A glutamine on a surface helix sits at the heart of this binding site, with a hydrophobic patch and a proline-rich loop nearby. The target is a putative cysteine synthase from Sinorhizobium fredii, and the binder is a helical miniprotein of 116 residues.

Target sequence: MLHTTVTQLIGQTPVMSIDVPGRNATLVLKIEKNNPGGSMKDRMARSMVIAALQDGRLPPGGTIVESSSGNTGTGLALAALEFGLRFIAVVDHHAAPDKIRMMRALGAEIRYVEGDFREDEVAVVERQRLAAQLGAQLPGALFMNQSDNPANPEGYTGLVDELVAQLPDGIDAFVGCVGTGGSMTGISQRLKRNNPAVRTIAVEPAGSIVFGKPGHPYYQSGTGTPAGDEVGKVLDYGCIDEGVQVTDTQAFETARYIARRKGLLVGGSTGGAIYKALEFIGAGKLTGTVVTTVADGGEKYLGTIFDEEWMAKRRLLDPAIAAQLDGWLFGKARAA

Starting binder: SPEELFRQAYKYLLMGRFEEALKILEEVVKINPDHPRALYNIAAVHFWQGNTEKSIETFERAIEVDPSNVLYWAWLAFLLYRTGRPEEARKVLEEGLQRFPESERLKELLERLKKE

The glutamine is Gln54, which meets binder Tyr10, Tyr40, Asn41 and Trp48. All structures here are predicted, and each mutation's effect on binding is computed from them rather than measured.

## Mutant 1: M15N/G16Y/E19W/E108L

Binder Met15, ending helix 1, lies against target Thr157 and Gly158 and makes a backbone hydrogen bond to Arg46. Binder Gly16 grazes that arginine, Glu19 has no steady contact, and Glu108 rests on target Pro139.

Predicted affinity holds about level, so the starting binder remains the working design. Asn15 hydrogen-bonds to target Thr157, Gly158 and Asp161, and Tyr16 to Ser47. However, binder Leu14 and Phe18 lose packing, and Leu108 only brushes the target. The gains and losses may cancel.

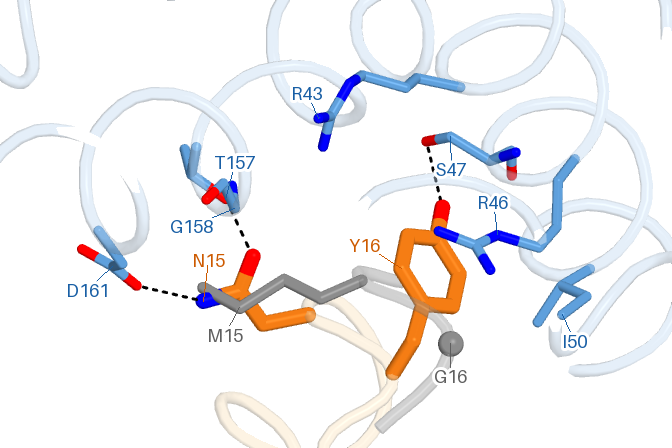
M15N and G16Y near target Arg46, Ser47, Thr157 and Asp161, with old side chains gray, new ones orange and target residues blue. Only one of the repeated predictions is pictured each time, with dashes for its possible hydrogen bonds; a bond that most other predictions lack is treated as absent in the text.

## Mutant 2: Y10W/I24R/I31E/A44L

Binder Tyr10 in helix 1 leans on target Gln54, which Ala44 in helix 3 scarcely reaches. Both isoleucines, in helix 2, lack steady target contacts.

Predicted affinity rises, and this becomes the working design. Trp10 and Leu44 both pack against Gln54, while Arg24 and Glu31 stay out of contact. The larger leucine plausibly fills a gap, though no mutation can be credited alone.

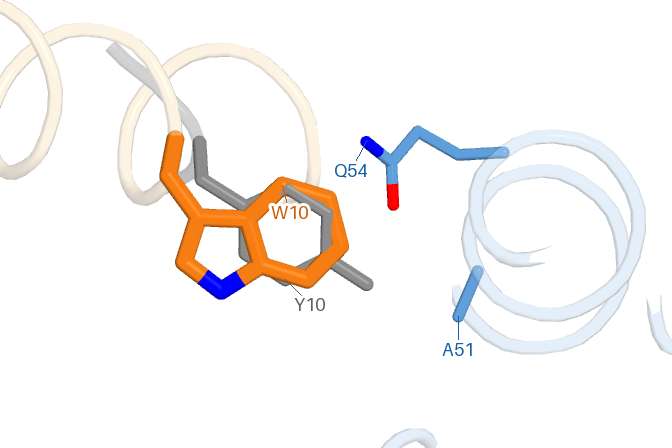
Y10W beside target Ala51 and Gln54.

## Mutant 3: W10Y/W75Y

Binder Trp10 touches target Gln54, and Trp75 in helix 5 spans target Leu53 and Pro60.

With tyrosines in their place, predicted affinity rises, and both are kept. Tyr10 still meets Gln54, whereas Tyr75 retains only Pro60. Binder Leu14 gains packing on target Ser47 and Ile50, but several hydrogen bonds disappear, including Asn41's to Gln54. These contacts do not clearly explain the gain.

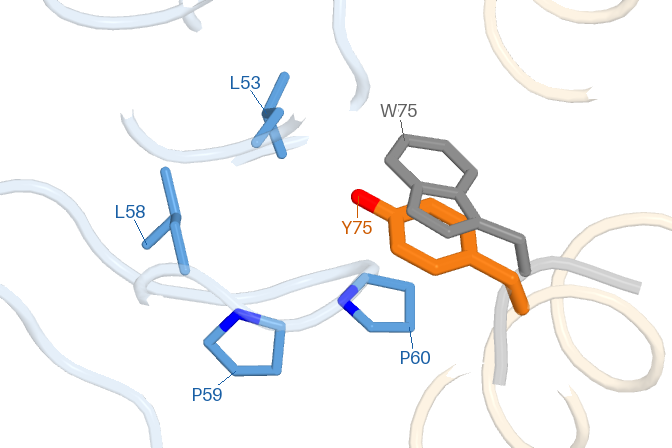
W75Y beside target Leu53 and Pro60.

## Mutant 4: L13F/Y75W

Binder Leu13 in helix 1 lightly touches target Ile50 and Gln54, and Tyr75 sits on target Pro60.

Predicted affinity falls, and the pair is dropped. Phe13 presses against Gln54 and Trp75 regains Leu53, so more contact is not automatically better. The phenyl ring may crowd the already well-surrounded glutamine.

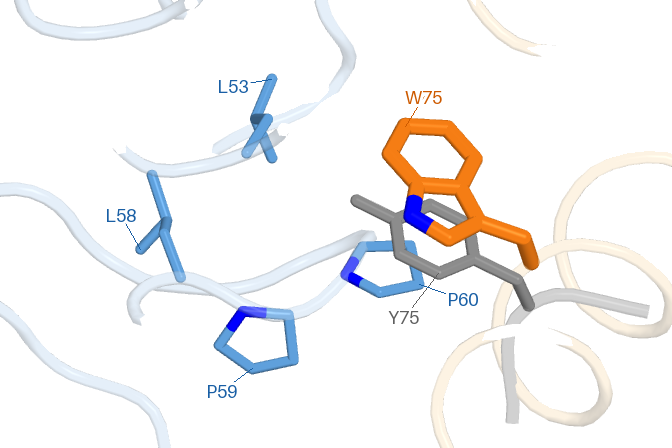
Y75W near target Leu53, Leu58, Pro59 and Pro60.

## Mutant 5: L71V/Y75W

Both mutations lie in binder helix 5, where Leu71 covers target Gly56 and Tyr75 meets Pro60.

The working design stands, as predicted affinity hardly moves. Trp75 reaches Leu53 and binder Asn41 recovers its bond to Gln54, but the shorter Val71 loses the target, perhaps offsetting those gains.

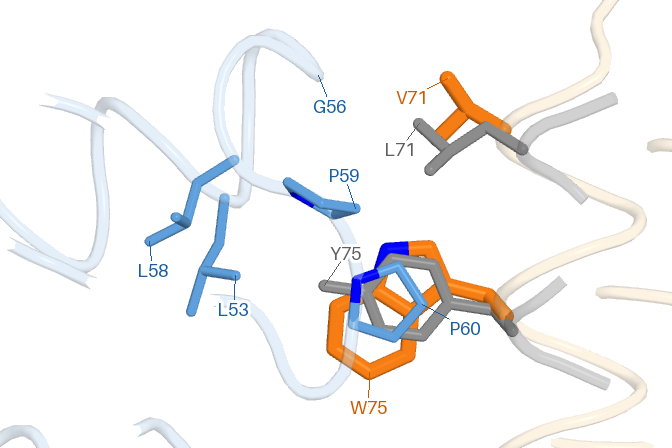
L71V and Y75W with target Leu53, Gly56 and Pro60.

## Mutant 6: R37Y/Y75W

Binder Arg37 in helix 3 only skims target Gln54, and Tyr75 again starts on target Pro60.

A slight rise in predicted affinity makes this the working design. Binder Tyr37 and Asn41 hydrogen-bond to Gln54, Trp75 spans Leu53 and Pro60, and binder Phe47 settles against target Phe83. The broad indole may help when Leu13 and Leu71 are intact, although its effect is not isolated.

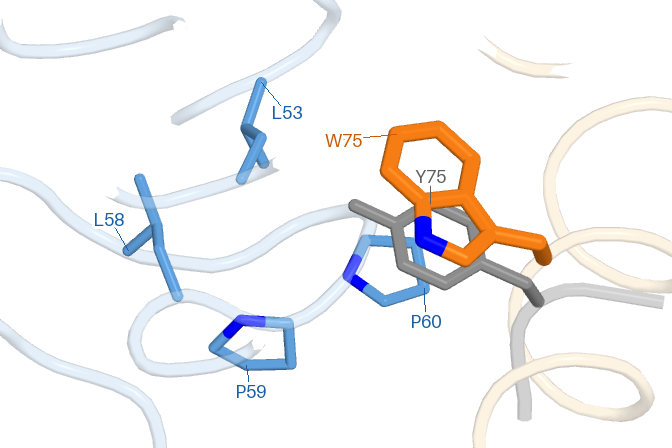
Y75W facing target Leu53 and Pro60.

## Mutant 7: Y37R/A74G

Binder Tyr37 hydrogen-bonds to target Gln54, and Ala74 in helix 5 sets its methyl group against target Pro60.

Predicted affinity falls slightly, so neither mutation is kept. Arg37 and Gly74 make only faint contact with those partners. Either loss could matter, and glycine also tends to destabilize helices.

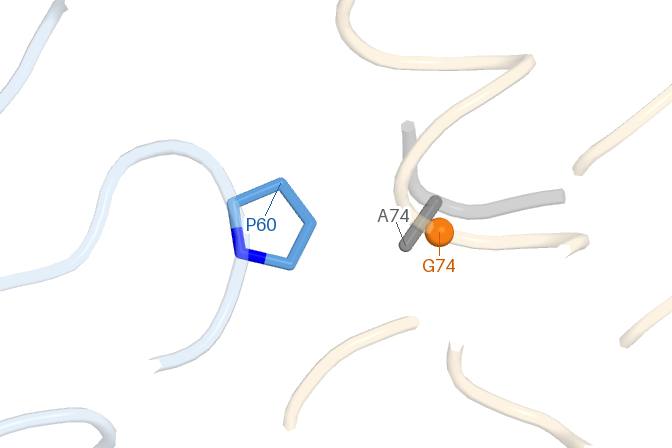
A74G next to target Pro60.

## Mutant 8: Y37R/F47Y

In binder helix 3, Tyr37 bonds to target Gln54 and Phe47 lies against target Phe83.

There is no appreciable change in predicted affinity, and the working design stays. Neither new residue holds a steady contact. Added packing by binder Leu14, Tyr40 and Asn41 may compensate.

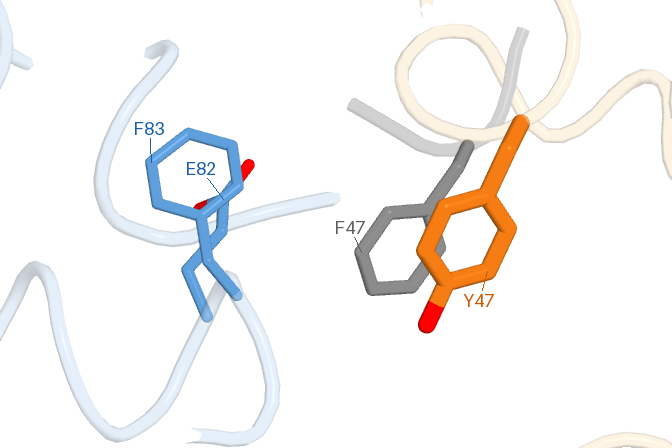
F47Y near target Glu82 and Phe83.

## Mutant 9: R7K/Y37R

Binder Arg7 in helix 1 has no steady partner, while Tyr37 has its bond to target Gln54.

Predicted affinity rises slightly, and both mutations enter the working design. Neither Lys7 nor Arg37 steadily touches the target, so contacts leave the gain unexplained. The Tyr37 hydrogen bond appears dispensable.

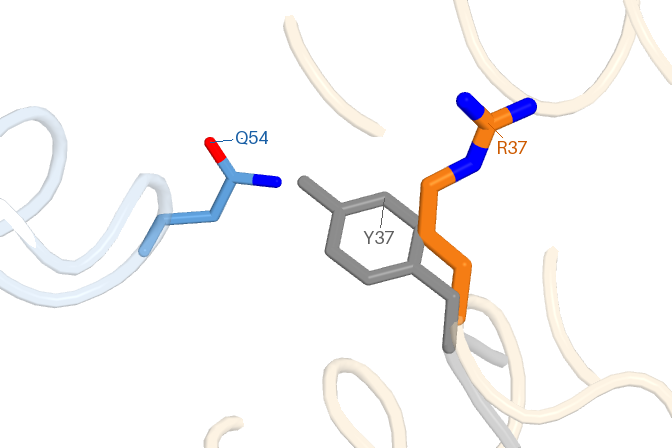
Y37R beside target Gln54.

## Mutant 10: K7R/R82Y

Binder Lys7 makes no lasting contact, and Arg82 in helix 5 hydrogen-bonds to the backbone of target Glu82.

The pair slightly lowers predicted affinity and is set aside. Tyr82 loses the bond and merely grazes target Gly84. Flexible arginine probably reaches the backbone more easily, though K7R, still without contact, may contribute.

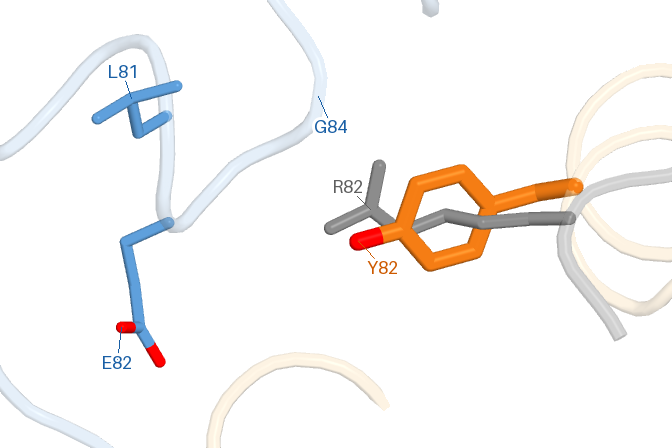
R82Y with target Leu81, Glu82 and Gly84.

## Mutant 11: K7R/M15L

K7R now accompanies a mutation at binder Met15, whose side chain lies on target Thr157 and Gly158.

Predicted affinity falls slightly, leaving the working design unchanged. Leu15 keeps the backbone bond to target Arg46 but trades Thr157 for Gly155. Unbranched methionine may fit this surface better, although K7R could also account for the decline.

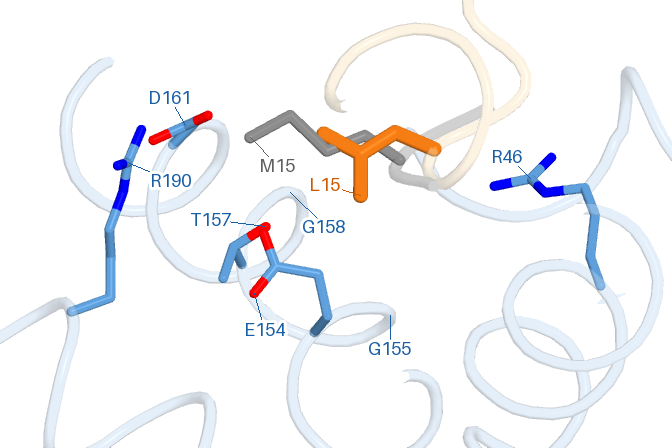
M15L among target Arg46, Gly155, Thr157 and Gly158.

## Mutant 12: K7R/L14I

Binder Leu14 in helix 1 nestles against target Ser47, Ala51 and Glu154, while Lys7 has no partner.

Predicted affinity is essentially unchanged, and the mutant is not adopted. Ile14 keeps Ser47 and Glu154 but loses Ala51, suggesting some tolerance for a different aliphatic shape.

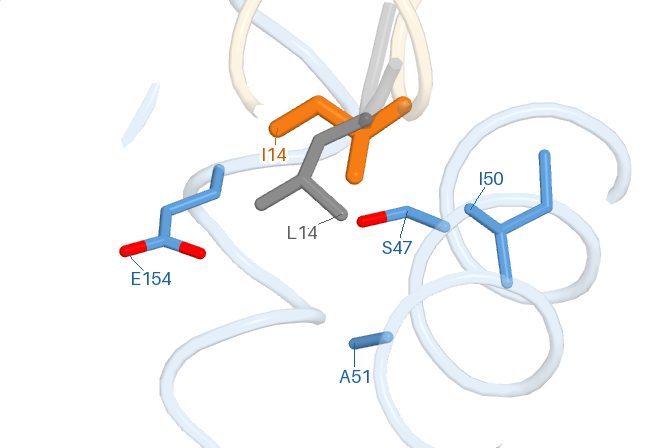
L14I with target Ser47, Ile50, Ala51 and Glu154.

## Mutant 13: K7R/F47M

Alongside K7R, methionine replaces binder Phe47, which contacts target Phe83.

Predicted affinity stays about the same, and the working design is retained. Met47 has no steady contact, while binder Leu14 picks up target Ile50. As with F47Y, the ring-to-ring contact seems to matter little.

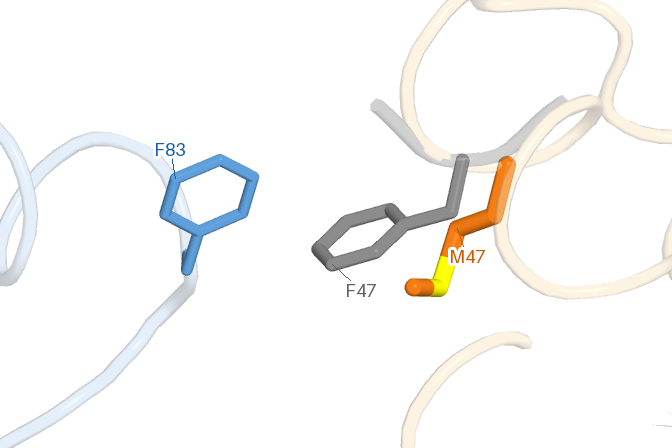
F47M beside target Phe83.

## Mutant 14: K7R/R112Y

K7R is paired with a mutation in binder helix 7, where Arg112 hydrogen-bonds to the backbone of target Gly61.

The result is a slight fall in predicted affinity, and neither mutation is retained. Tyr112 makes no lasting contact. The lost bond is a plausible cause, but cannot be separated from K7R.

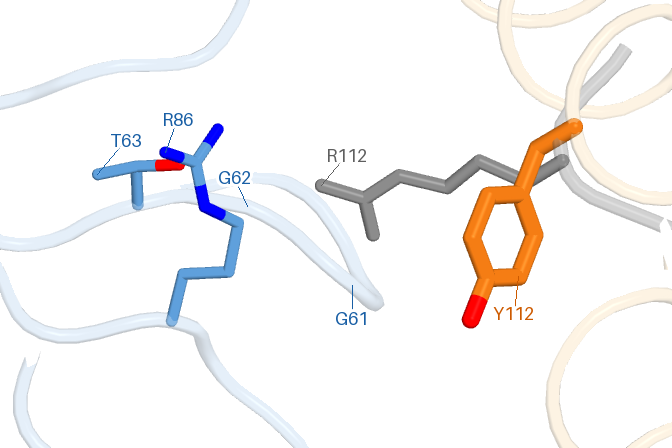
R112Y near target Gly61, Gly62, Thr63 and Arg86.

## What the target favors

The best design is mutant 9: SPEELFKQAYKYLLMGRFEEALKRLEEVVKENPDHPRALYNIALVHFWQGNTEKSIETFERAIEVDPSNVLYWAWLAFLLYRTGRPEEARKVLEEGLQRFPESERLKELLERLKKE

It differs from the start by R7K/I24R/I31E/A44L, and its predicted affinity is far higher. Of these residues, only Leu44 is seen packing on the target, when first introduced, so direct contacts explain the gain only in part.

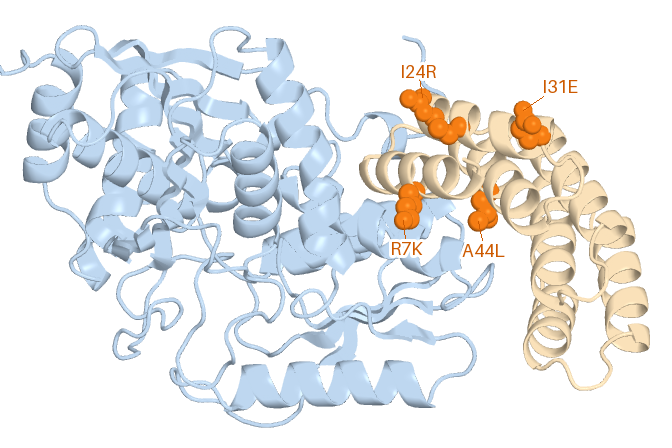
The final complex, with the target pale blue, the binder pale orange and side chains that differ from the start as orange spheres.

The predictions favor surrounding target Gln54 with binder Tyr10, a hydrogen-bonding Asn41 and possibly leucine at 44. Large aromatics cover the hydrophobic surface: binder Trp48 lies on target Ile50, Leu53 and Phe83, while Trp75 and Phe78 join the small Ala74 around target Pro60. Binder positions 14 and 15 suit an aliphatic residue and methionine, respectively. At the edges, binder Arg17 forms a salt bridge with target Asp161, and Arg82 and Arg112 reach the target backbone.

With the caution that each was tested alongside another mutation, the predictions discourage phenylalanine at binder position 13, leucine at 15, glycine at 74, and tyrosine at 82 or 112. They also give no reward for new hydrogen bonds that come at the expense of existing packing.